# Shaping a minibinder against an Ecp2 effector domain from Ilyonectria

Our target is an Ecp2 effector protein domain-containing protein from the fungus Ilyonectria, possibly just one domain of it.

Here is its sequence: MQFSYLLAMLPMALAAAVAPTEASKGIVFMGPYSINATADEAAEIVKRDGCGSARDLIDRGDIEFLKNGLQNDDPWSVIAVPRLKGIGWYYGTAMVCVRNPYVFADTYVSRWEAGWAIDYISKMCCSNSGTSSGCQGGDCLASGTDGLTLRVWLQTPQDSCLS

And here is our starting minibinder, 63 residues long: DVAERHYALMKKYADSDPDDLDRLAREYLRANGYDPDDDDDEDVRRILAFFRYIEKMKRRRAQ

Here is the predicted structure of the unmutated complex.
């Protein structure tokens, strides 16, 4: 007497049946990582946006590919960013790092928001990088899907989301 | 699961007019047993913030 069981499982199976492998080719998800928790969440939230976060110049083509993948391939996908954790995606030399500085609150980020943030940072920061093909990176605030604030970094994959 | 719920709702409202999202948020709250005017309810505040995020995303995508 378990046929009603099968009907209840169909929505969950449909959610799991589609994997966006071809459209996201080459973009690598990382995390969650524990961030170095000084209880500094108010300072992280009120910081001004800035440039120069990357240890090496980021290729601007890699930034464009990463932005387009996040914003055009399953842009409504949402990932938890637990309290005091970071997550990221990278392609080539470009990484977006999303950090949740809250001590007591989880939040959530969409792929679209992460892509928006690195596009914003690139427009703010890349022109002052000393080359036409490279970018110094930077950071900005972004929105969690529940209205909380995240800080986002455009950096290289060799830079740590932990710091 | 909040992430799964947000994903499902963003897909559901993908074709919505962003001018309708406040009304839709309030209907969603009432349908789930909330008072949309309860400013002290953390769940109400976060759900309204989620729909404002959808509106923001849709307006940014339209440019």
């Amino acid at each position: 007497m378990q046929f009603s069981y099968l009907l209840a499982m169909l929505p969950m199976a449909l959610a799991a049946a589609v994997a966006p492998t071809e459209a996201s080719k080459g973009i690598v998800f990382m995390g969650p990582y524990s961030i170095n928790a000084t209880a500094d969440e108010a300072a992280e939230i009120v910081k001004r946006d800035g440039c120069g976060s990357a240890r090496d110049l980021i290729d601007r083509g890699d930034i464009e590919f990463l932005k387009n993948g996040l914003q055009n391939d399953d842009p409504w996908s949402v990932i938890a960013v637990p309290r005091l954790k970071g997550i990221g995606w990278y392609y080539g030399t470009a990484m977006v790092c999303v950090r949740n500085p809250y001590v007591f609150a989880d939040t959530y980020v969409s792929r679209w928001e992460a892509g928006w943030a690195i596009d914003y940072i690139s427009k703010m920061c890349c022109s002052n990088s000393g080359t036409s093909s490279g970018c110094q990176g930077g950071d900005c605030l972004a929105s969690g899907t529940d209205g909380l604030t995240l800080r986002v970094w455009l950096q290289t994959p060799q830079d740590s989301c932990l710091s | 699961d909040v992430a799964e719920r947000h994903y499902a709702l963003m897909k559901k409202y993908a074709d919505s007019d962003p001018d309708d999202l406040d009304r839709l948020a309030r209907e969603y709250l009432r349908a789930n047993g909330y008072d949309p005017d309860d400013d002290d309810d953390e769940d109400v505040r976060r759900i309204l913030a989620f729909f404002r995020y959808i509106e923001k995303m849709k307006r940014r995508r339209a440019q």

The target site brings together a loop carrying D74, W76 and S77, strand residues V78, Y108, S110 and S143, a loop carrying T145 and D146, and a helix presenting W112, E113 and W116. The binder meets it with helices 1 and 3.

Every structure and outcome you will meet is a computer's prediction, and none is a laboratory measurement. A script chooses the swaps, and each design is compared with the best so far, which we call the parent. Swaps are always in the binder.

## A3E

We begin in helix 1, where binder A3 rests against target V78 and Y108. Note that A3E is predicted to weaken affinity greatly. No reliable pose emerges, so we have no new contacts to read. Plausibly, a long, charged side chain is costly where a methyl group sat against nonpolar surface.

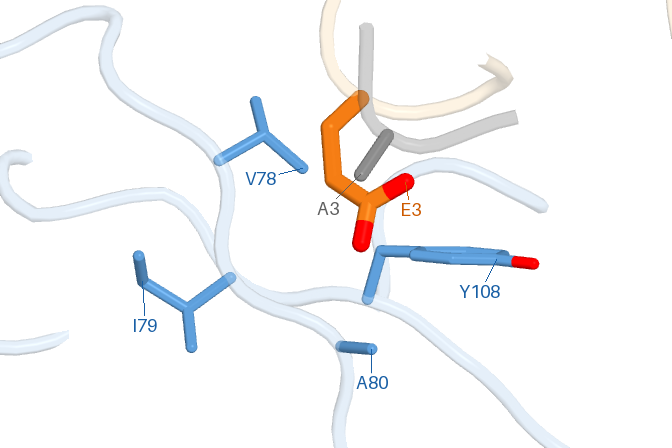
A3E near V78, I79, A80 and Y108, with the old side chain gray, the new one orange and target residues blue. Throughout, dashed lines are the polar contacts of just the one model drawn; the text goes by what most predictions agree on, which may be fewer bonds.

## Y53F and R61K

In helix 3, Y53 hydrogen-bonds to target S110 and E113 and lies against E113, S143 and T145, while R61 touches target W112. Y53F with R61K yields a binder expected to grip less firmly than the parent. K61 still reaches W112, and F53 keeps the packing but loses the hydrogen bonds. The missing hydroxyl is a natural suspect, though we cannot separate the two swaps.

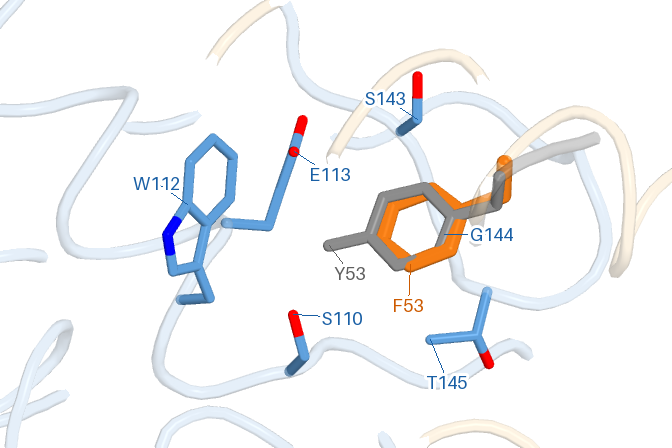
Y53F beside target S110, E113, S143 and T145.

## F50R

Binder F50, also in helix 3, leans on target T145. As a variant of the parent, F50R is a weaker binder in the prediction. The arginine only grazes T145. Elsewhere, binder A49 and Y53 gain contacts, but A3 leaves target V78, H6 leaves D146, and R46 loses its salt bridge to D146. A nonpolar side chain probably suits the threonine's methyl group better.

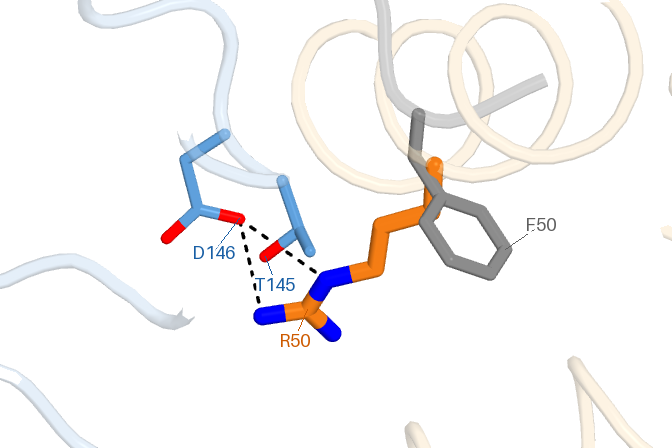
F50R with target T145 and D146.

## H6N and A8E

Back in helix 1, H6 touches target V78, T145 and D146 and hydrogen-bonds to T145; A8 has no consistent target contact. Together, H6N and A8E sharply lower predicted affinity, and the binder has no dependable placement. Asparagine can hydrogen-bond but may fail to fill the ring's space. The added charge at position 8 could also contribute.

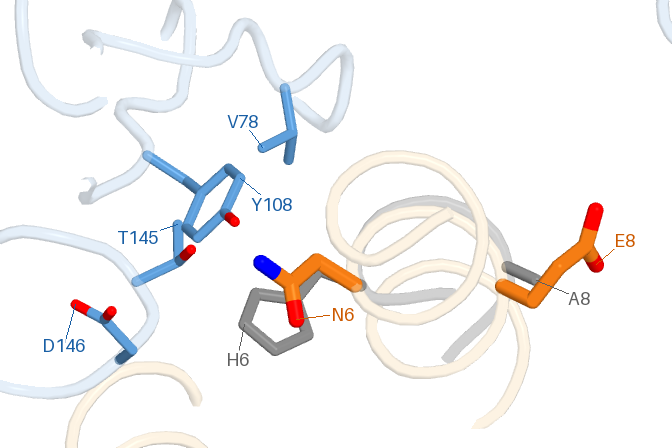
H6N and A8E laid onto the parent's pose, with target V78, Y108, T145 and D146.

## V2R and R46F

V2, at the start of helix 1, touches target Y108. R46, in helix 3, forms a salt bridge with target D146 and contacts L148. V2R with R46F yields a binder predicted to grip far less firmly, with no trustworthy pose. We have put a charge at a nonpolar contact and removed one from an ion pair, and this design cannot tell us which matters.

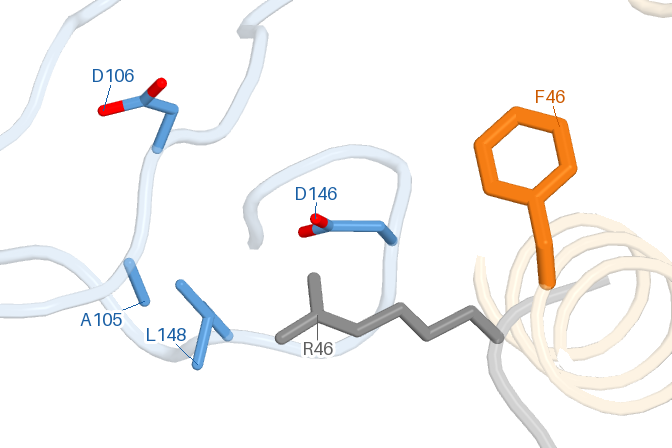
R46F near target D106, D146 and L148.

## A3I

Now we return to A3, against target V78 and Y108, and try isoleucine. As a variant of the parent, A3I is computed to be a weaker binder. Its placement is too uncertain to give contacts. Nonpolar character alone is apparently not enough; the space may be too tight for isoleucine.

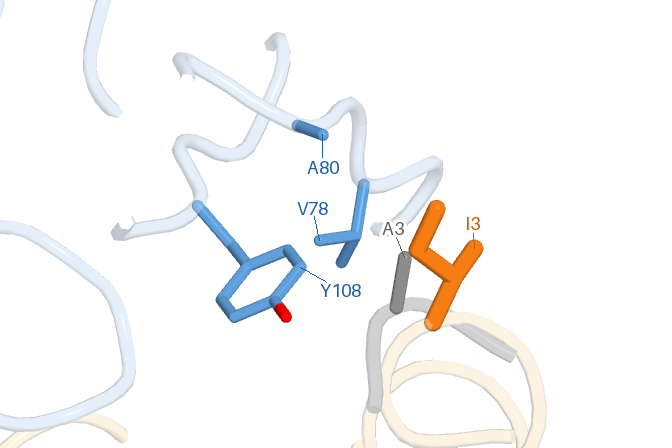
A3I among target V78, A80 and Y108.

## V2L

Next door, V2L replaces the valine that touches target Y108. This swap weakens predicted affinity by a wide margin, and no clear pose forms. That is striking for just one added carbon. Valine's compact shape may matter, but we have no contacts to confirm it.

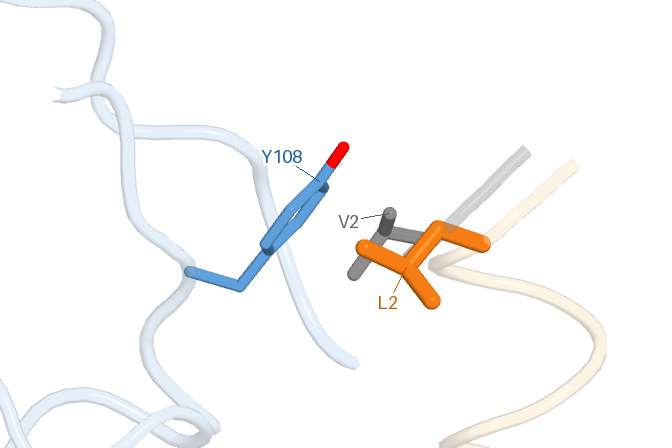
V2L next to target Y108.

## V2R

Here arginine replaces that same valine against target Y108, this time alone. V2R yields a binder expected to grip much less firmly, again without a settled pose. So V2R is enough to produce a large loss, and the earlier pair tells us little about R46F. Leucine and arginine both reach farther than valine, which suggests a limit on length.

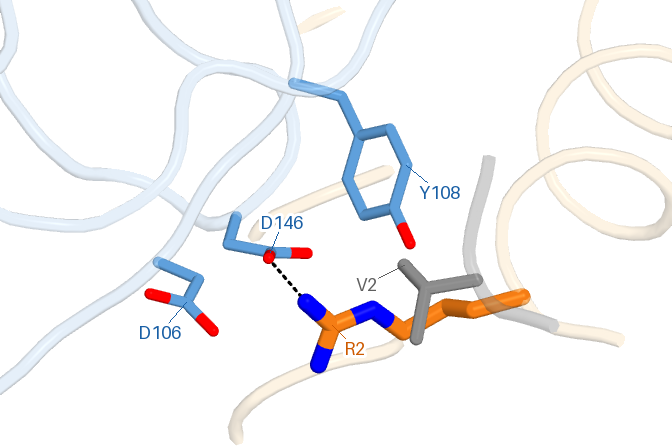
V2R with target D106, Y108 and D146.

## M10L and D19E

M10, in helix 1, lies against target W76, while D19, in helix 2, has no lasting target contact. With M10L and D19E, the variant is predicted to be a stronger binder, and it becomes our parent. L10 still meets W76, E19 stays off the interface, and the salt bridge from binder R46 to target D146 disappears, so that bridge seems dispensable. Leucine may fit the tryptophan ring more snugly, but the contacts don't explain the gain, and either swap could be responsible.

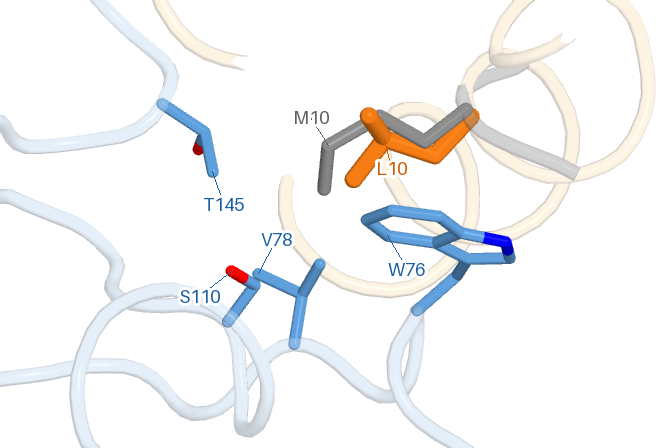
M10L with target W76, V78, S110 and T145, the old binder laid onto the new pose.

## Y28H

Y28 sits in helix 2 and makes no steady contact with the target. Y28H cuts predicted affinity severely. H28 makes no steady contact either, yet binder A3 and H6 both leave target V78, and binder R61 leaves W76, which it touches in the parent. The effect looks indirect: perhaps the tyrosine helps hold the binder's helices in position.

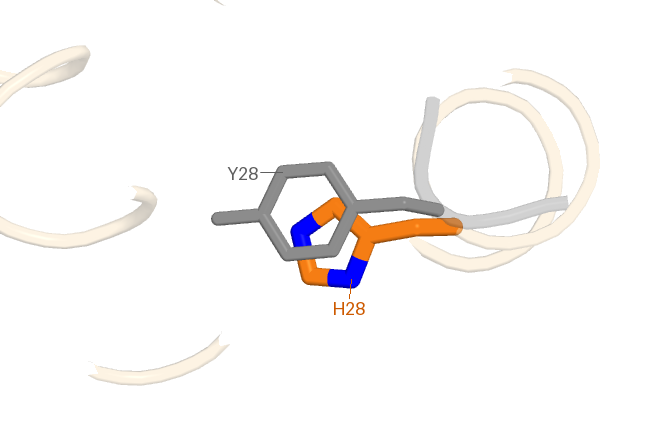
Y28H, the old binder laid onto the new pose, with no target residue close enough to draw.

## R61M

Near the end of helix 3, R61 lies against target W76 and W112. R61M yields a binder modelled to grip more firmly, and we carry it forward. M61 touches the same tryptophans. Methionine probably offers these rings a flexible, nonpolar surface without the cost of partly burying a charge.

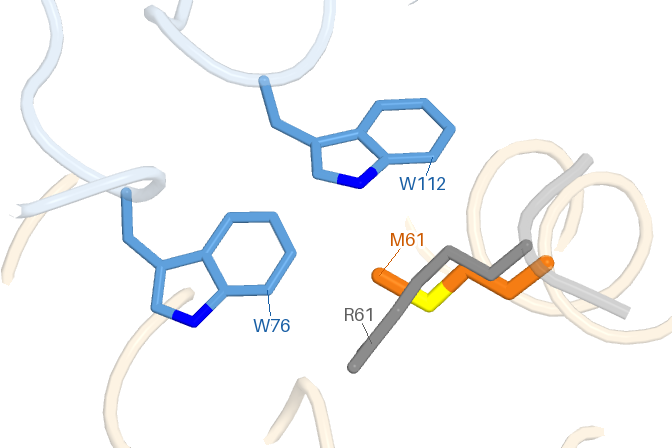
R61M with target W76 and W112.

## F50L

In the current parent, F50 only brushes target T145. As a variant of that parent, F50L is a stronger predicted binder, so we keep it. L50 makes a fuller contact with T145, and binder A49 now reaches target D146. Leucine, nonpolar unlike arginine and smaller than phenylalanine, may let helix 3 settle closer to this loop.

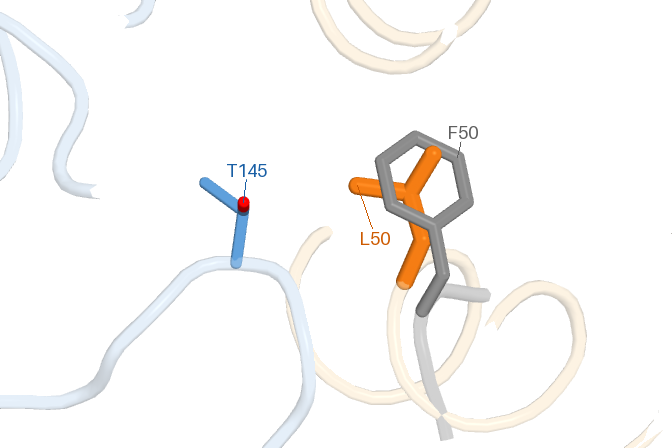
F50L beside target T145.

## L10M

Now L10, against target W76, goes back to methionine while E19 stays. Note that L10M weakens predicted affinity, so leucine remains. M10 still touches W76, but its neighbor K11 no longer does. This isolates position 10 and suggests that leucine contributed to the earlier paired gain, perhaps by seating helix 1 better on the ring. D19E has no such test of its own.

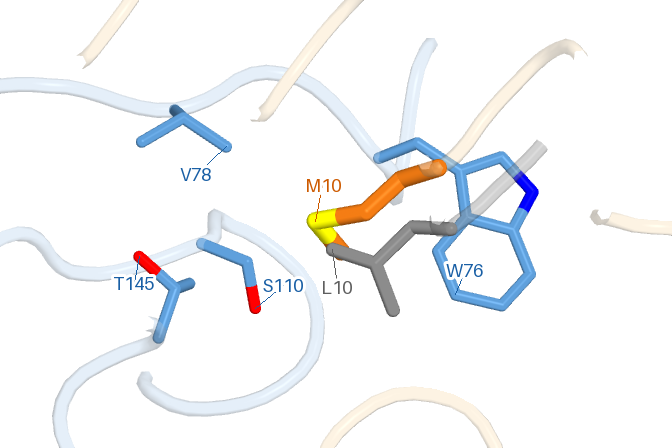
L10M with target W76, V78, S110 and T145.

## Y53L

Recall that Y53 hydrogen-bonds to target S110 and E113 and contacts E113, S143 and T145. Y53L yields a binder expected to hold the target less firmly. Leucine retains only T145, although binder R46 picks up a contact with target D146. Tyrosine's reach and hydroxyl both appear useful in this polar patch, consistent with the design containing Y53F.

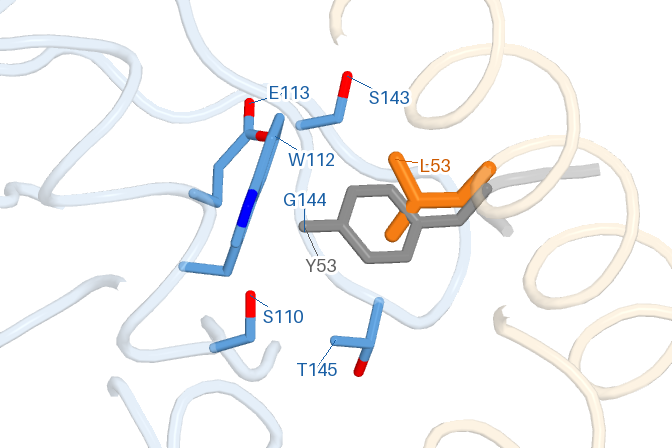
Y53L with target S110, E113, S143 and T145.

## A3V

We now put valine in place of A3, the residue against target V78 and Y108. As a variant of the parent, A3V is predicted to be about equally effective, and alanine stays. V3 touches Y108 but not V78. Bearing in mind that glutamate and isoleucine were tried on an earlier parent, the position seems to allow a little extra bulk without rewarding it.

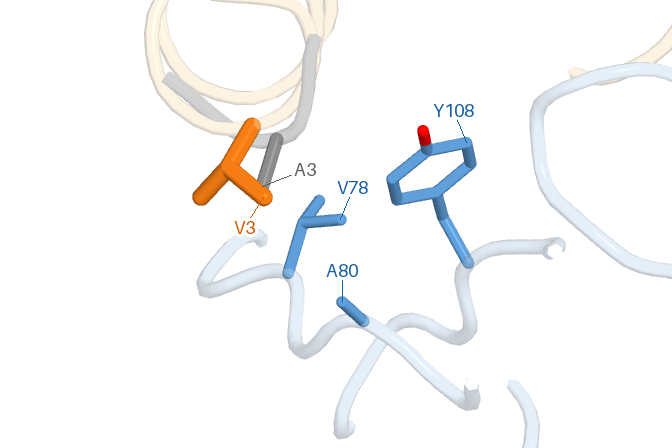
A3V among target V78, A80 and Y108.

## H6N and Y53K

H6 hydrogen-bonds to target T145, and Y53 to target S110 and E113; both lie against T145. Replacing them with asparagine and lysine greatly weakens predicted affinity and leaves no credible pose. Lysine could in principle pair with E113, but both rings beside T145 are gone. Both designs containing H6N fare very poorly, which makes it a suspect, though it never appears alone.

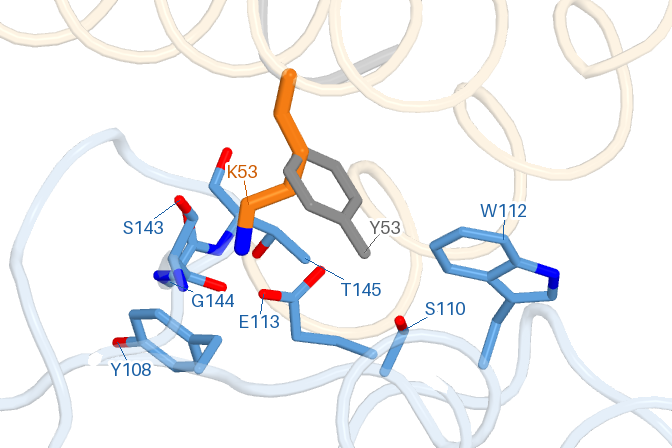
Y53K laid onto the parent's pose, with target S110, E113, S143 and T145.

## A3P and R60M

A3 touches target V78 and Y108, while R60, in helix 3, lies against target W112 and W116 and forms a salt bridge with E113. A3P with R60M yields a binder computed to grip less firmly than the parent. Both new residues keep their nonpolar contacts, but the salt bridge is gone and binder M61 leaves target W76. The lost charge may be the cause, or proline may disturb the start of helix 1.

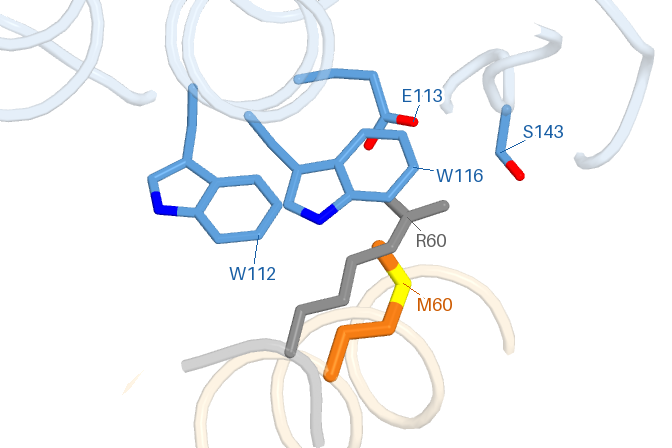
R60M with target W112, E113, W116 and S143.

## What this target wants from a binder

Our best design carries M10L, D19E, F50L and R61M. Its modelled interface is confident, and it is predicted to bind far better than the starting design.

Here is its sequence: DVAERHYALLKKYADSDPEDLDRLAREYLRANGYDPDDDDDEDVRRILALFRYIEKMKRRMAQ

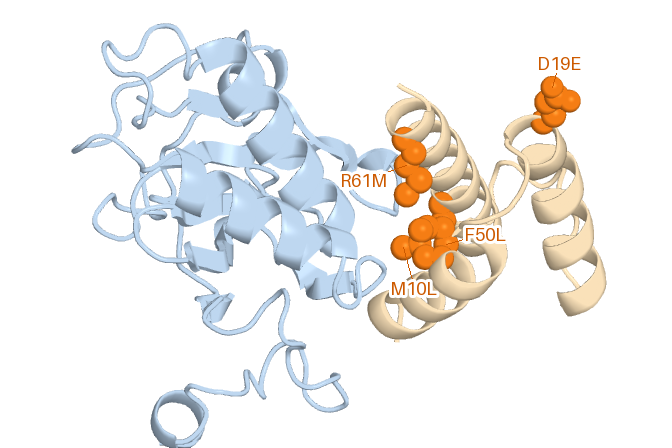
The final complex, with the target pale blue, the binder pale orange and side chains that differ from the start as orange spheres.

Along helix 1, the predictions favor compact nonpolar residues against target V78 and Y108: valine at binder position 2, and alanine or valine at 3. They favor leucine at 10 against target W76, and keeping H6 beside target T145, though that evidence comes from paired swaps. Binder Y7, which hydrogen-bonds to target D74, and K11 and A14, which touch W76, were never varied.

Along helix 3, they favor leucine at 50 against target T145, methionine at 61 against W76 and W112, and tyrosine at 53 to hydrogen-bond with S110 and E113. Less certainly, they favor arginine at 60, which can both lie on the tryptophans and pair with E113. Binder K56 and M57 also belong to the interface but remain untested.

The predictions argue against longer side chains at 2, glutamate or isoleucine at 3, arginine at 50, and histidine in place of Y28, even though it lies off the interface. Overall, they favor well-fitted nonpolar side chains on the target's nonpolar surfaces, with polar groups kept where they have a partner.